Designing an antibody Fv against a peroxiredoxin

The starting design is an antibody Fv that sits across helices, strands and loops of a peroxiredoxin from the Terrabacteria group. All structures and binding outcomes here are computer predictions, not measurements.

Target: MTGKAVISLTTGLEDPERVTVAFLVAVGAAEEGRPTLMFLTKEAVRLVVPGTATGTACTGCPPLETLMKRYRAAGGTYLACPICVDAKGLDGTGFIDGAEVGGTVPMWRWIGDEGATTFSY

Starting design: VH: DVQLVESGGGLVQPGGSRKLSCSASGFTLSYSRMHWVRQAPEKGLEWVAYINRNDGNIYYADTVKGRFTISRDDPKNTLFLQMTSLRSEDTAMYYCVRAAIKYDYILFDFWGQGTTLTVSS VL: DIVMTQATSSVPVTPGESVSISCRSSKSIKKGILGSKLYWFLQRPGQSPQLLIYRASNRYSGVPDRFSGSGSGTAFTLTISRLEAEDVGVYYCMQQEEYPLTFGAGTKLELK

Modelled complex:
């Protein structure tokens, strides 16, 4: 099995270009057959609220919603940090498919003993 | 130490109204996810209502929707359940329940002692 | 609504034995990467419910390791090894996959 990948994303749509780059990396990992997890903190937790990505495309970028659909189709998943979810007034109910509320402990359990290649945005 | 103390139960006639209270101490109630759960005499547990922190999302069980209203008074650190059009089926012990972050999960970690509502003619 | 079924309503038990309690859901409780949103509670006589197991298989703080949870999809099990007298009470499963949150009807453990 190809090794795992974790993409840590702290930025939301206040910087759509950074978000788009993070998803380009995540899609690349997932489509290459890597088990891939996006760990979302701060404003990034909003990205898994349905409709949030709709209409987002930075200049010269693919549409974010398209990247997110590719990511999920390739088996990509998300964890949204519960402290950040609470701070934003969200409860995780109705998050997009493949997204769950979970913090660093469940993330490290997912990584396990085999490790993961990690990227931070 | 965390405490949740429910009050306001008692005997009420069918079609009547009652407001239950849950006083919280040891934590800030508005920063927590709060639920009402009830237990009819010699029966199981039934989830009733939920209010997210900061008045985000509110959900109700179908059995109470339109008749019950969950709310809170942040200065008083108190959760409420306003009940109207009461039926005999609403006879139960009513528990105030906190869901908090533990081990980076959101867990039902504390239940109050309960207050008994009896709906009888 | 997801219906949670605990087919056994009561189990007479003797201290020292192992016992398993089943919980089935009418719809798959997705496992995801964190385990199924399936929780077990114990309500001892005269007390409020207390959390035992979260996400199908994780013990809550202070819960003895004789308690274990397992299962996925639509079938879940709570196992108590070397049962102690204080383990009597009613055990409830609950799903948090979707609203409304729903509990099983409970399985009572009582001394023979």
């Amino acid at each position: 099995m190809t090794g795992k990948a974790v993409i840590s994303l702290t930025t939301g749509l206040e910087d759509p270009e950074r978000v788009t780059v993070a998803f380009l990396v995540a899609v690349g990992a997932a489509e290459e057959g890597r088990p891939t997890l996006m760990f979302l903190t701060k404003e990034a937790v909003r990205l898994v609220v349905p409709g949030t990505a709709t209409g987002t495309a930075c200049t010269g970028c693919p549409p974010l919603e398209t990247l997110m659909k590719r990511y999920r189709a390739a088996g990509g998943t998300y964890l949204a940090c519960p402290i950040c979810v609470d701070a934003k007034g969200l409860d995780g109910t109705g998050f997009i498919d493949g997204a769950e509320v979970g913090g660093t402990v469940p993330m490290w359990r997912w990584i396990g003993d085999e490790g993961a290649t990690t990227f931070s945005y | 130490d965390v405490q949740l103390v429910e009050s306001g139960g008692g005997l009420v006639q069918p079609g009547g109204s009652r407001k239950l209270s849950c006083s919280a101490s040891g934590f800030t109630l508005s920063y927590s996810r709060m639920h009402w759960v009830r237990q009819a005499p010699e029966k199981g547990l039934e989830w009733v209502a939920y209010i997210n922190r900061n008045d985000g999302n509110i959900y109700y069980a179908d059995t109470v929707k339109g008749r019950f209203t969950i709310s809170r008074d942040d200065p008083k650190n108190t959760l409420f359940l306003q009940m109207t059009s009461l039926r005999s089926e609403d006879t139960a012990m009513y528990y105030c329940v906190r869901a908090a972050i533990k081990y980076d999960y959101i867990l039902f970690d504390f239940w109050g002692q309960g207050t008994t509502l009896t709906v009888s003619s | 609504d997801i219906v949670m079924t605990q087919a056994t309503s009561s189990v007479p038990v003797t201290p020292g034995e192992s016992v398993s309690i089943s919980c089935r859901s009418s719809k798959s409780i997705k496992k995801g990467i964190l385990g199924s949103k399936l929780y077990w509670f114990l309500q001892r006589p005269g007390q409020s419910p207390q959390l035992l197991i979260y996400r199908a298989s994780n013990r809550y703080s202070g819960v003895p390791d004789r308690f274990s949870g397992s299962g996925s999809g639509t079938a879940f099990t709570l196992t108590i090894s070397r049962l102690e007298a204080e383990d009597v009470g009613v055990y409830y499963c609950m799903q948090q996959e979707e609203y409304p949150l729903t509990f099983g009807a409970g399985t009572k453990l009582e001394l023979k």

Numbering runs sequentially along each chain. Heavy-chain Arg33 and Arg53 form salt bridges with target Asp86, while the third heavy-chain loop lies against target Pro82, Ile83, Val101 and Gly103 to Pro106. Light-chain Ile33 and Leu34 meet a largely hydrophobic patch around target Leu79, and light-chain Lys30 and Arg55 pair with target Asp97 and Glu100, respectively. Each trial mutates the best design so far, called the parent, and is compared with it.

Trial 1. Is heavy-chain Asp104Lys a gain, a loss or neutral for binding?

Prediction: A large loss. The aspartate hydrogen-bonds to target Thr104 and the backbone from Gly103 to Val105. Lysine is longer and oppositely charged, so it probably cannot reproduce this network, though the variant has no reliable pose to confirm that.

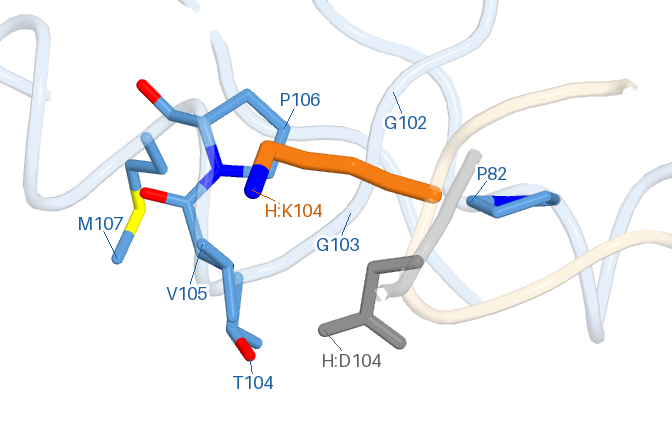
Heavy-chain Asp104Lys is overlaid on the parent's pose near target Gly103 to Pro106, with the old side chain gray, the new one orange and target residues blue. Each close-up shows one of several predicted models, with close polar atoms joined by dashes; only those that persist from model to model count as bonds in the text.

Trial 2. Does binding survive heavy-chain Tyr105Trp intact?

Prediction: No, it weakens. Tyrosine rests against target Pro106, a common pairing of an aromatic ring with proline. The placement of tryptophan is uncertain, but its larger rings may fit less well.

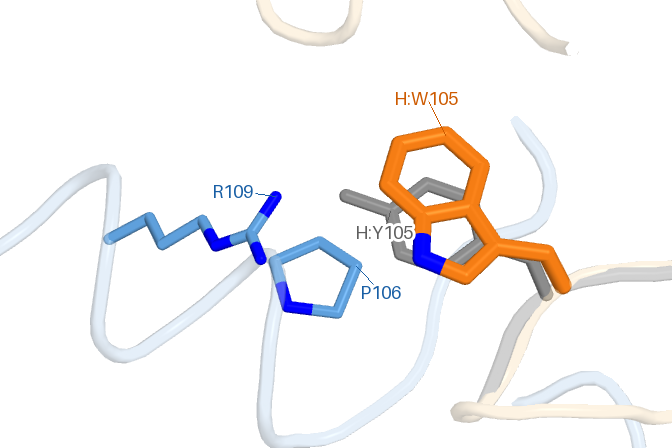
Heavy-chain Tyr105Trp is shown with target Pro106 and Arg109.

Trial 3. Would light-chain Leu34Tyr be preferred over the parent for engaging the target?

Prediction: No, the parent binds far better. Leucine nestles among target Leu79, Glu100 and Pro106. No dependable structure emerges for the variant; a rigid ring with a polar tip may be too much for this space.

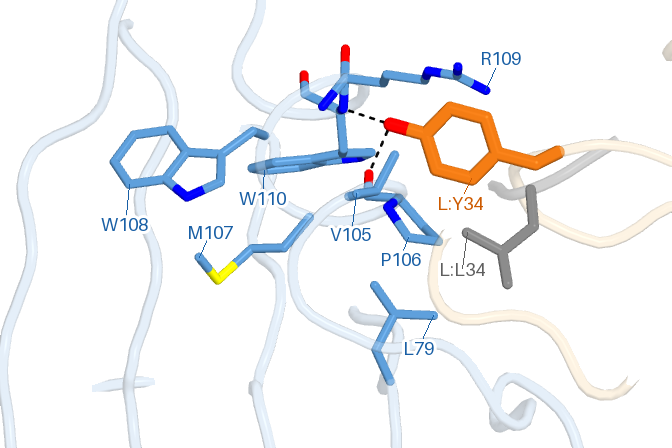
Light-chain Leu34Tyr is shown with target Leu79, Pro106 and Trp110.

Trial 4. Is heavy-chain Asn52Ser affinity-enhancing, affinity-reducing or neutral?

Prediction: Affinity-reducing. Asparagine hydrogen-bonds to the backbone of target Gly89 and Leu90. Serine may be too short to engage that loop, although its position is unresolved.

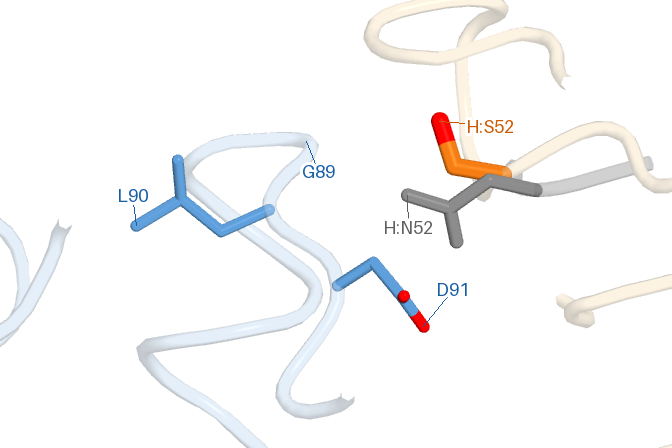
Heavy-chain Asn52Ser is shown with target Gly89, Leu90 and Asp91.

Trial 5. Is heavy-chain Asn52Ile + Tyr103Glu with light-chain Gly32Tyr + Ile33Val a gain, a loss or neutral?

Prediction: A large gain. Where glycine only grazes target Glu100, light-chain Tyr32 lies against target Gly98 and Glu100 and hydrogen-bonds to Asp97. Light-chain Val33 keeps isoleucine's contacts with target Thr77, Leu79, Glu100 and Trp110. Heavy-chain Ile52 trades hydrogen bonds for packing against target Leu90, heavy-chain position 103 stays peripheral, and heavy-chain Arg53 loses its salt bridge. The added tyrosine surface plausibly helps, but no mutation can be credited alone. All four carry forward in the new parent.

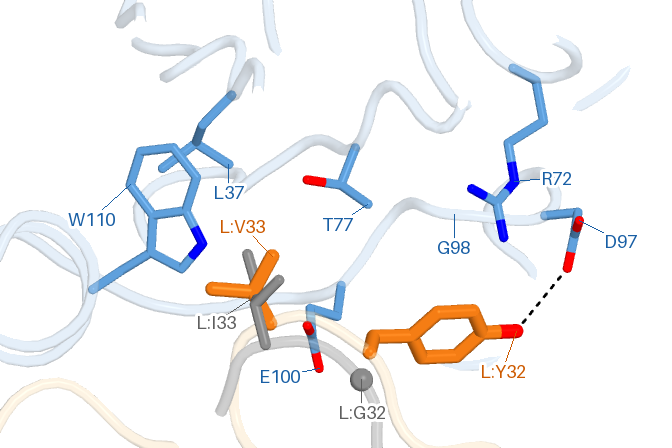
Light-chain Gly32Tyr + Ile33Val is shown with target Thr77, Asp97, Gly98, Glu100 and Trp110.

Trial 6. Does binding survive heavy-chain Ile106Tyr intact?

Prediction: No, it weakens. Tyrosine retains isoleucine's packing against target Pro82 and Val101 and adds hydrogen bonds to Asp86 and the Pro82 backbone. However, heavy-chain Asp104 loses bonds to target Gly103 and Thr104, and light-chain Tyr32 loses its packing with target Gly98. Fitting the larger ring seems to cost more than its new bonds return.

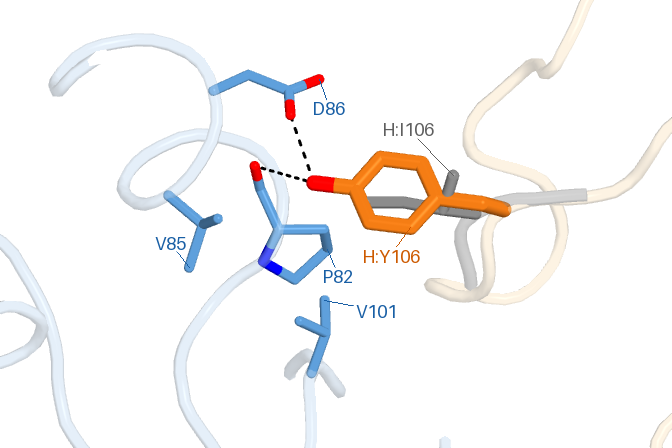
Heavy-chain Ile106Tyr is shown with target Pro82, Asp86 and Val101.

Trial 7. Would heavy-chain Asn57Arg + Tyr105Leu + Ile106Met with light-chain Arg55Ser be preferred over the parent?

Prediction: No, the parent binds far better. Heavy-chain Asn57 has no lasting contact, but the other mutations alter side chains that meet target Pro106, Pro82 and Val101 and remove the salt bridge to target Glu100. The variant cannot be placed reliably, and the blame cannot be divided.

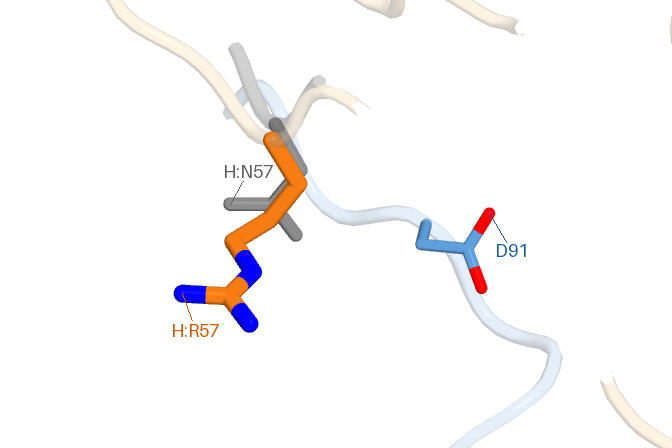
Heavy-chain Asn57Arg is overlaid on the parent's pose near target Asp91.

Trial 8. Is heavy-chain Ile58Lys + Tyr105Glu + Ile106Tyr with light-chain Gln96Leu affinity-enhancing, affinity-reducing or neutral?

Prediction: Affinity-reducing. Heavy-chain Tyr106 again bonds to target Pro82 and Asp86, while heavy-chain Glu105 gives up the packing against target Pro106. The other two positions have little or no contact before or after. Light-chain Tyr32 gains a bond to the target Gly98 backbone, but target Asp91 loses its polar links to heavy-chain Arg33 and Tyr50 and light-chain Tyr99. The losses may outweigh the additions.

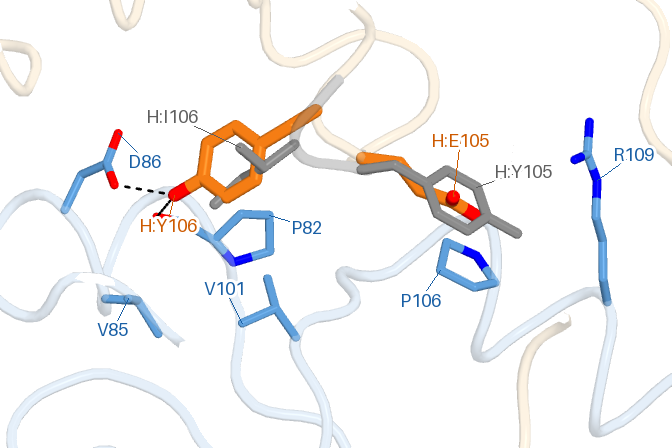
Heavy-chain Tyr105Glu + Ile106Tyr is shown with target Pro82, Asp86, Val101 and Pro106.

Trial 9. Is light-chain Tyr32Leu a gain, a loss or neutral?

Prediction: Neutral. Leucine still covers target Gly98 and Glu100, although the hydrogen bond to Asp97 disappears, as does the salt bridge from heavy-chain Arg33 to target Asp91. This suggests that packing matters more here than the hydroxyl does. The parent keeps its tyrosine.

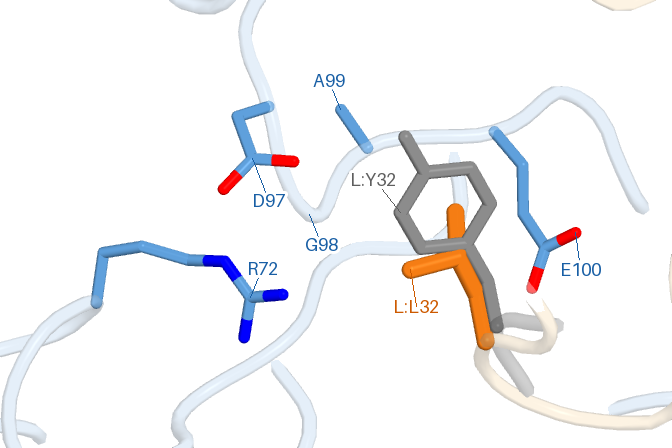
Light-chain Tyr32Leu is shown with target Asp97, Gly98 and Glu100.

Trial 10. Does binding survive light-chain Tyr32Arg + Gly35Pro + Tyr54Asp + Arg55Ser intact?

Prediction: No, it weakens greatly. In the parent, light-chain Tyr32 and Arg55 hold target Glu100, while light-chain Gly35 and Tyr54 only brush the target. Removing the salt bridge or constraining the loop with proline could each hurt, but there is no trustworthy pose to consult.

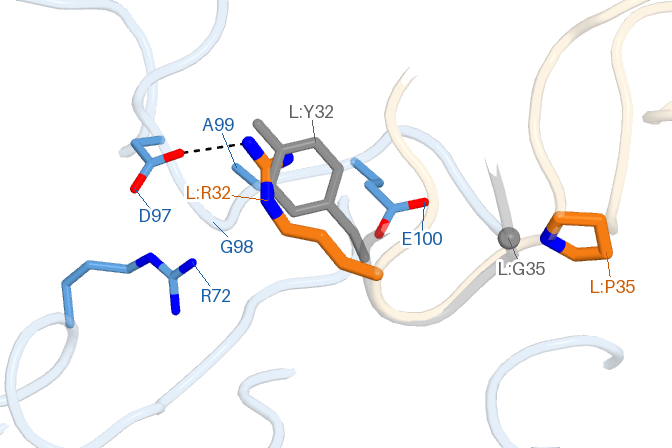
Light-chain Tyr32Arg + Gly35Pro is shown with target Arg72, Asp97 and Glu100.

Trial 11. Would heavy-chain Arg33Lys + Glu103Phe + Ile106Lys with light-chain Leu34Lys be preferred over the parent?

Prediction: No, the parent binds far better. Heavy-chain Arg33 bridges target Asp86 and Asp91, a job suited to arginine's broad charged end. Heavy-chain Ile106 and light-chain Leu34 occupy largely hydrophobic sites, where burying lysine is probably costly. With the variant's pose uncertain, these remain inferences.

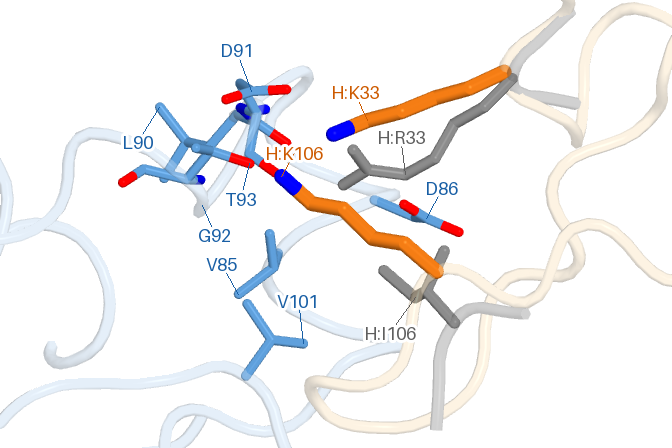
Heavy-chain Arg33Lys + Ile106Lys is overlaid on the parent's pose near target Asp86, Asp91 and Val101.

Trial 12. Is heavy-chain Ile52Thr with light-chain Tyr32Phe + Val33Ile + Tyr99Arg affinity-enhancing, affinity-reducing or neutral?

Prediction: Strongly affinity-reducing. Light-chain Tyr99 hydrogen-bonds to target Asp91 and lies against Asp91 and Thr93, and arginine may not replace that fit despite its complementary charge. Heavy-chain Thr52 also offers less hydrophobic surface to target Leu90. The other swaps are conservative, but no single cause is isolated and the pose is unreliable.

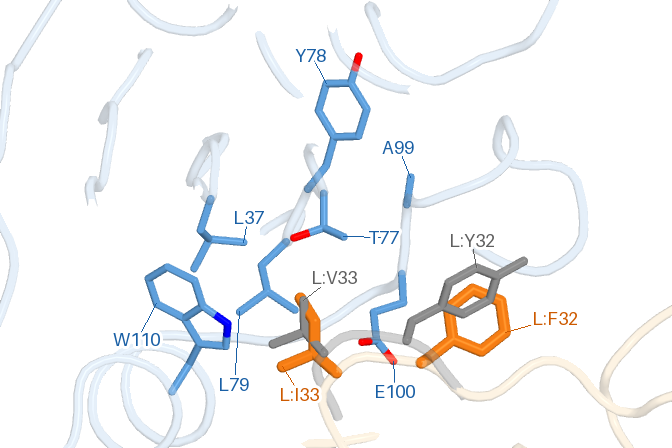
Light-chain Tyr32Phe + Val33Ile is shown with target Thr77, Leu79, Glu100 and Trp110.

Trial 13. Is light-chain Lys31Ala a gain, a loss or neutral?

Prediction: A large gain. Lysine makes no consistent contact and alanine only skims target Glu100, so direct contacts do not explain the result. Next door, light-chain Tyr32 gains a backbone hydrogen bond to target Glu100, while light-chain Lys30 loses its salt bridge to target Asp97. Alanine may let the loop settle more favorably. This variant becomes the parent.

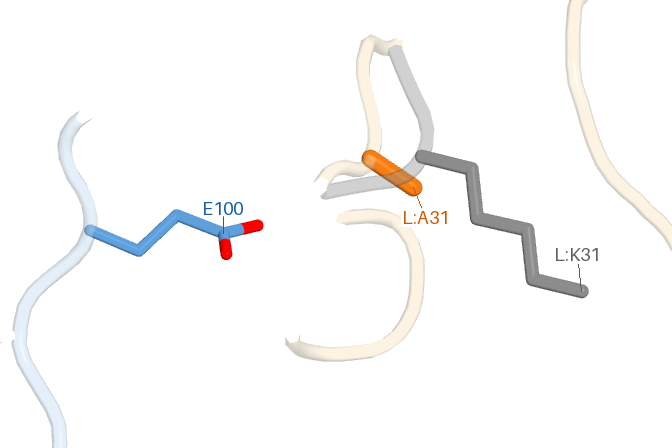
Light-chain Lys31Ala is shown with target Glu100.

Trial 14. Does binding survive heavy-chain Ile106Tyr intact in this new parent?

Prediction: No, it weakens. Tyrosine again adds bonds to target Pro82 and Asp86. Heavy-chain Ile52 also reaches target Asp86, and heavy-chain Glu103 pairs with target Arg109. Yet target Asp91 loses the same polar links as in trial 8, again suggesting that the ring disturbs contacts elsewhere.

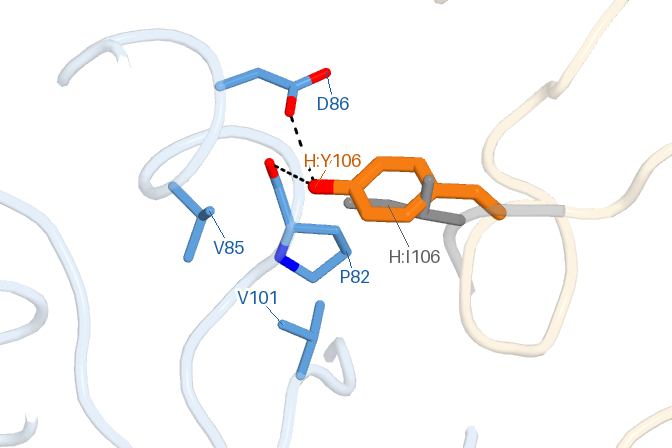
Heavy-chain Ile106Tyr is shown with target Pro82, Val85, Asp86 and Val101.

Trial 15. Would heavy-chain Ile52Thr + Arg53His + Ile101Trp + Glu103Met be preferred over the parent?

Prediction: No, the parent binds far better. Heavy-chain Ile52 covers target Gly89 and Leu90, heavy-chain Arg53 covers target Asp86 and Ala87, and heavy-chain Ile101 covers target Pro82 and Ile83. Tryptophan may crowd the helix while the smaller replacements leave gaps, though no firm pose supports either idea.

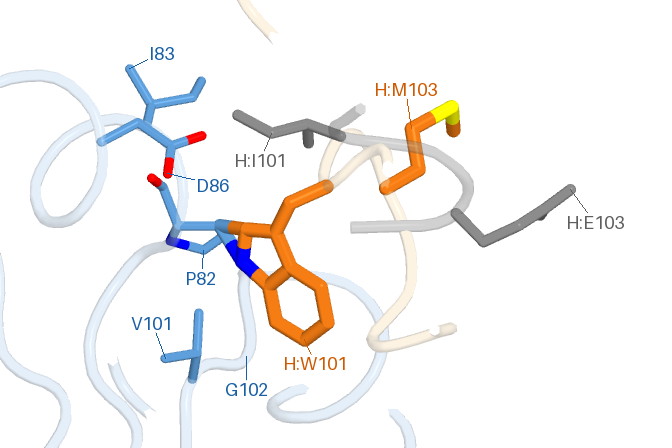
Heavy-chain Ile101Trp + Glu103Met is shown with target Pro82, Ile83 and Asp86.

Trial 16. Is heavy-chain Ile106Leu with light-chain Tyr32His + Gly35Asp + Tyr99Phe affinity-enhancing, affinity-reducing or neutral?

Prediction: Strongly affinity-reducing. Heavy-chain Leu106 keeps target Val101 but loses Pro82, and light-chain His32 holds only target Gly98, giving up Arg72, Asp97 and Glu100. Light-chain Phe99 lacks the hydroxyl that bonds to target Asp91, and heavy-chain Arg33 loses some contact there too. New salt bridges from light-chain Asp35 and Lys30 to target Arg109 and Asp97, respectively, apparently cannot compensate.

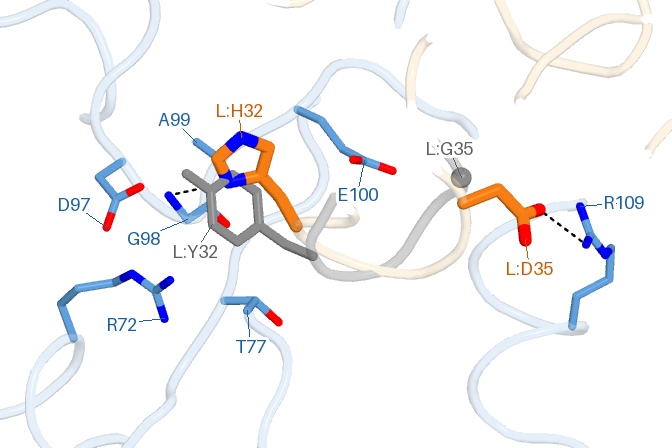
Light-chain Tyr32His + Gly35Asp is shown with target Asp97, Gly98, Glu100 and Arg109.

Trial 17. Is heavy-chain Glu103Lys + Asp104Glu with light-chain Tyr32Met + Gly35Ser a gain, a loss or neutral?

Prediction: A large loss. Glutamate preserves the charge of heavy-chain Asp104, but its extra length may misalign the hydrogen bonds around target Thr104. Methionine also replaces the light-chain ring that spans target Arg72, Asp97, Gly98 and Glu100. The variant's placement is doubtful, and no mutation can be singled out.

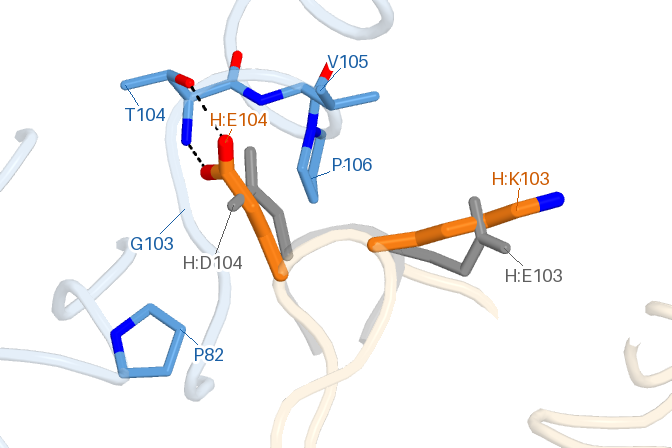
Heavy-chain Glu103Lys + Asp104Glu is shown with target Gly103 to Pro106.

The best design overall comes from trial 13 and carries heavy-chain Asn52Ile + Tyr103Glu with light-chain Lys31Ala + Gly32Tyr + Ile33Val. It is predicted to bind far better than the start, with a confidently modelled interface.

Final design: VH: DVQLVESGGGLVQPGGSRKLSCSASGFTLSYSRMHWVRQAPEKGLEWVAYIIRNDGNIYYADTVKGRFTISRDDPKNTLFLQMTSLRSEDTAMYYCVRAAIKEDYILFDFWGQGTTLTVSS VL: DIVMTQATSSVPVTPGESVSISCRSSKSIKAYVLGSKLYWFLQRPGQSPQLLIYRASNRYSGVPDRFSGSGSGTAFTLTISRLEAEDVGVYYCMQQEEYPLTFGAGTKLELK

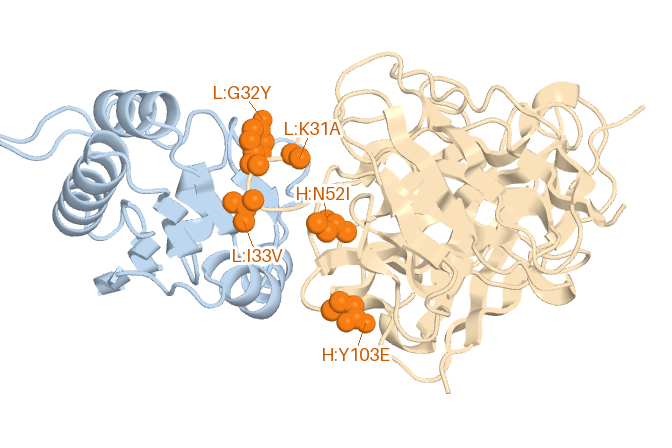
The whole final complex shows the target in pale blue, the binder in pale orange and side chains that differ from the start as orange spheres.

The predictions favor keeping two polar anchors. One is a short acidic side chain, heavy-chain Asp104, where the target helix begins at Thr104. The other is heavy-chain Arg33 between target Asp86 and Asp91, supported by heavy-chain Tyr50 and light-chain Tyr99. Around these, they favor moderate-sized aliphatic side chains at heavy-chain 101 and 106 and light-chain 33 and 34, plus heavy-chain Tyr105 against target Pro106. Near target Glu100, they favor alanine over lysine at light-chain 31 and accept tyrosine or leucine at light-chain 32. The best design also has heavy-chain Ile52 against target Leu90 and light-chain Arg55 paired with target Glu100, though neither is tested alone.

The predictions disfavor larger rings at heavy-chain 105 and 106 or light-chain 34, lysine at heavy-chain 104, serine at heavy-chain 52 and, less certainly, charges in the hydrophobic sites. They also argue against adding a hydrogen bond or salt bridge at the expense of the existing anchors.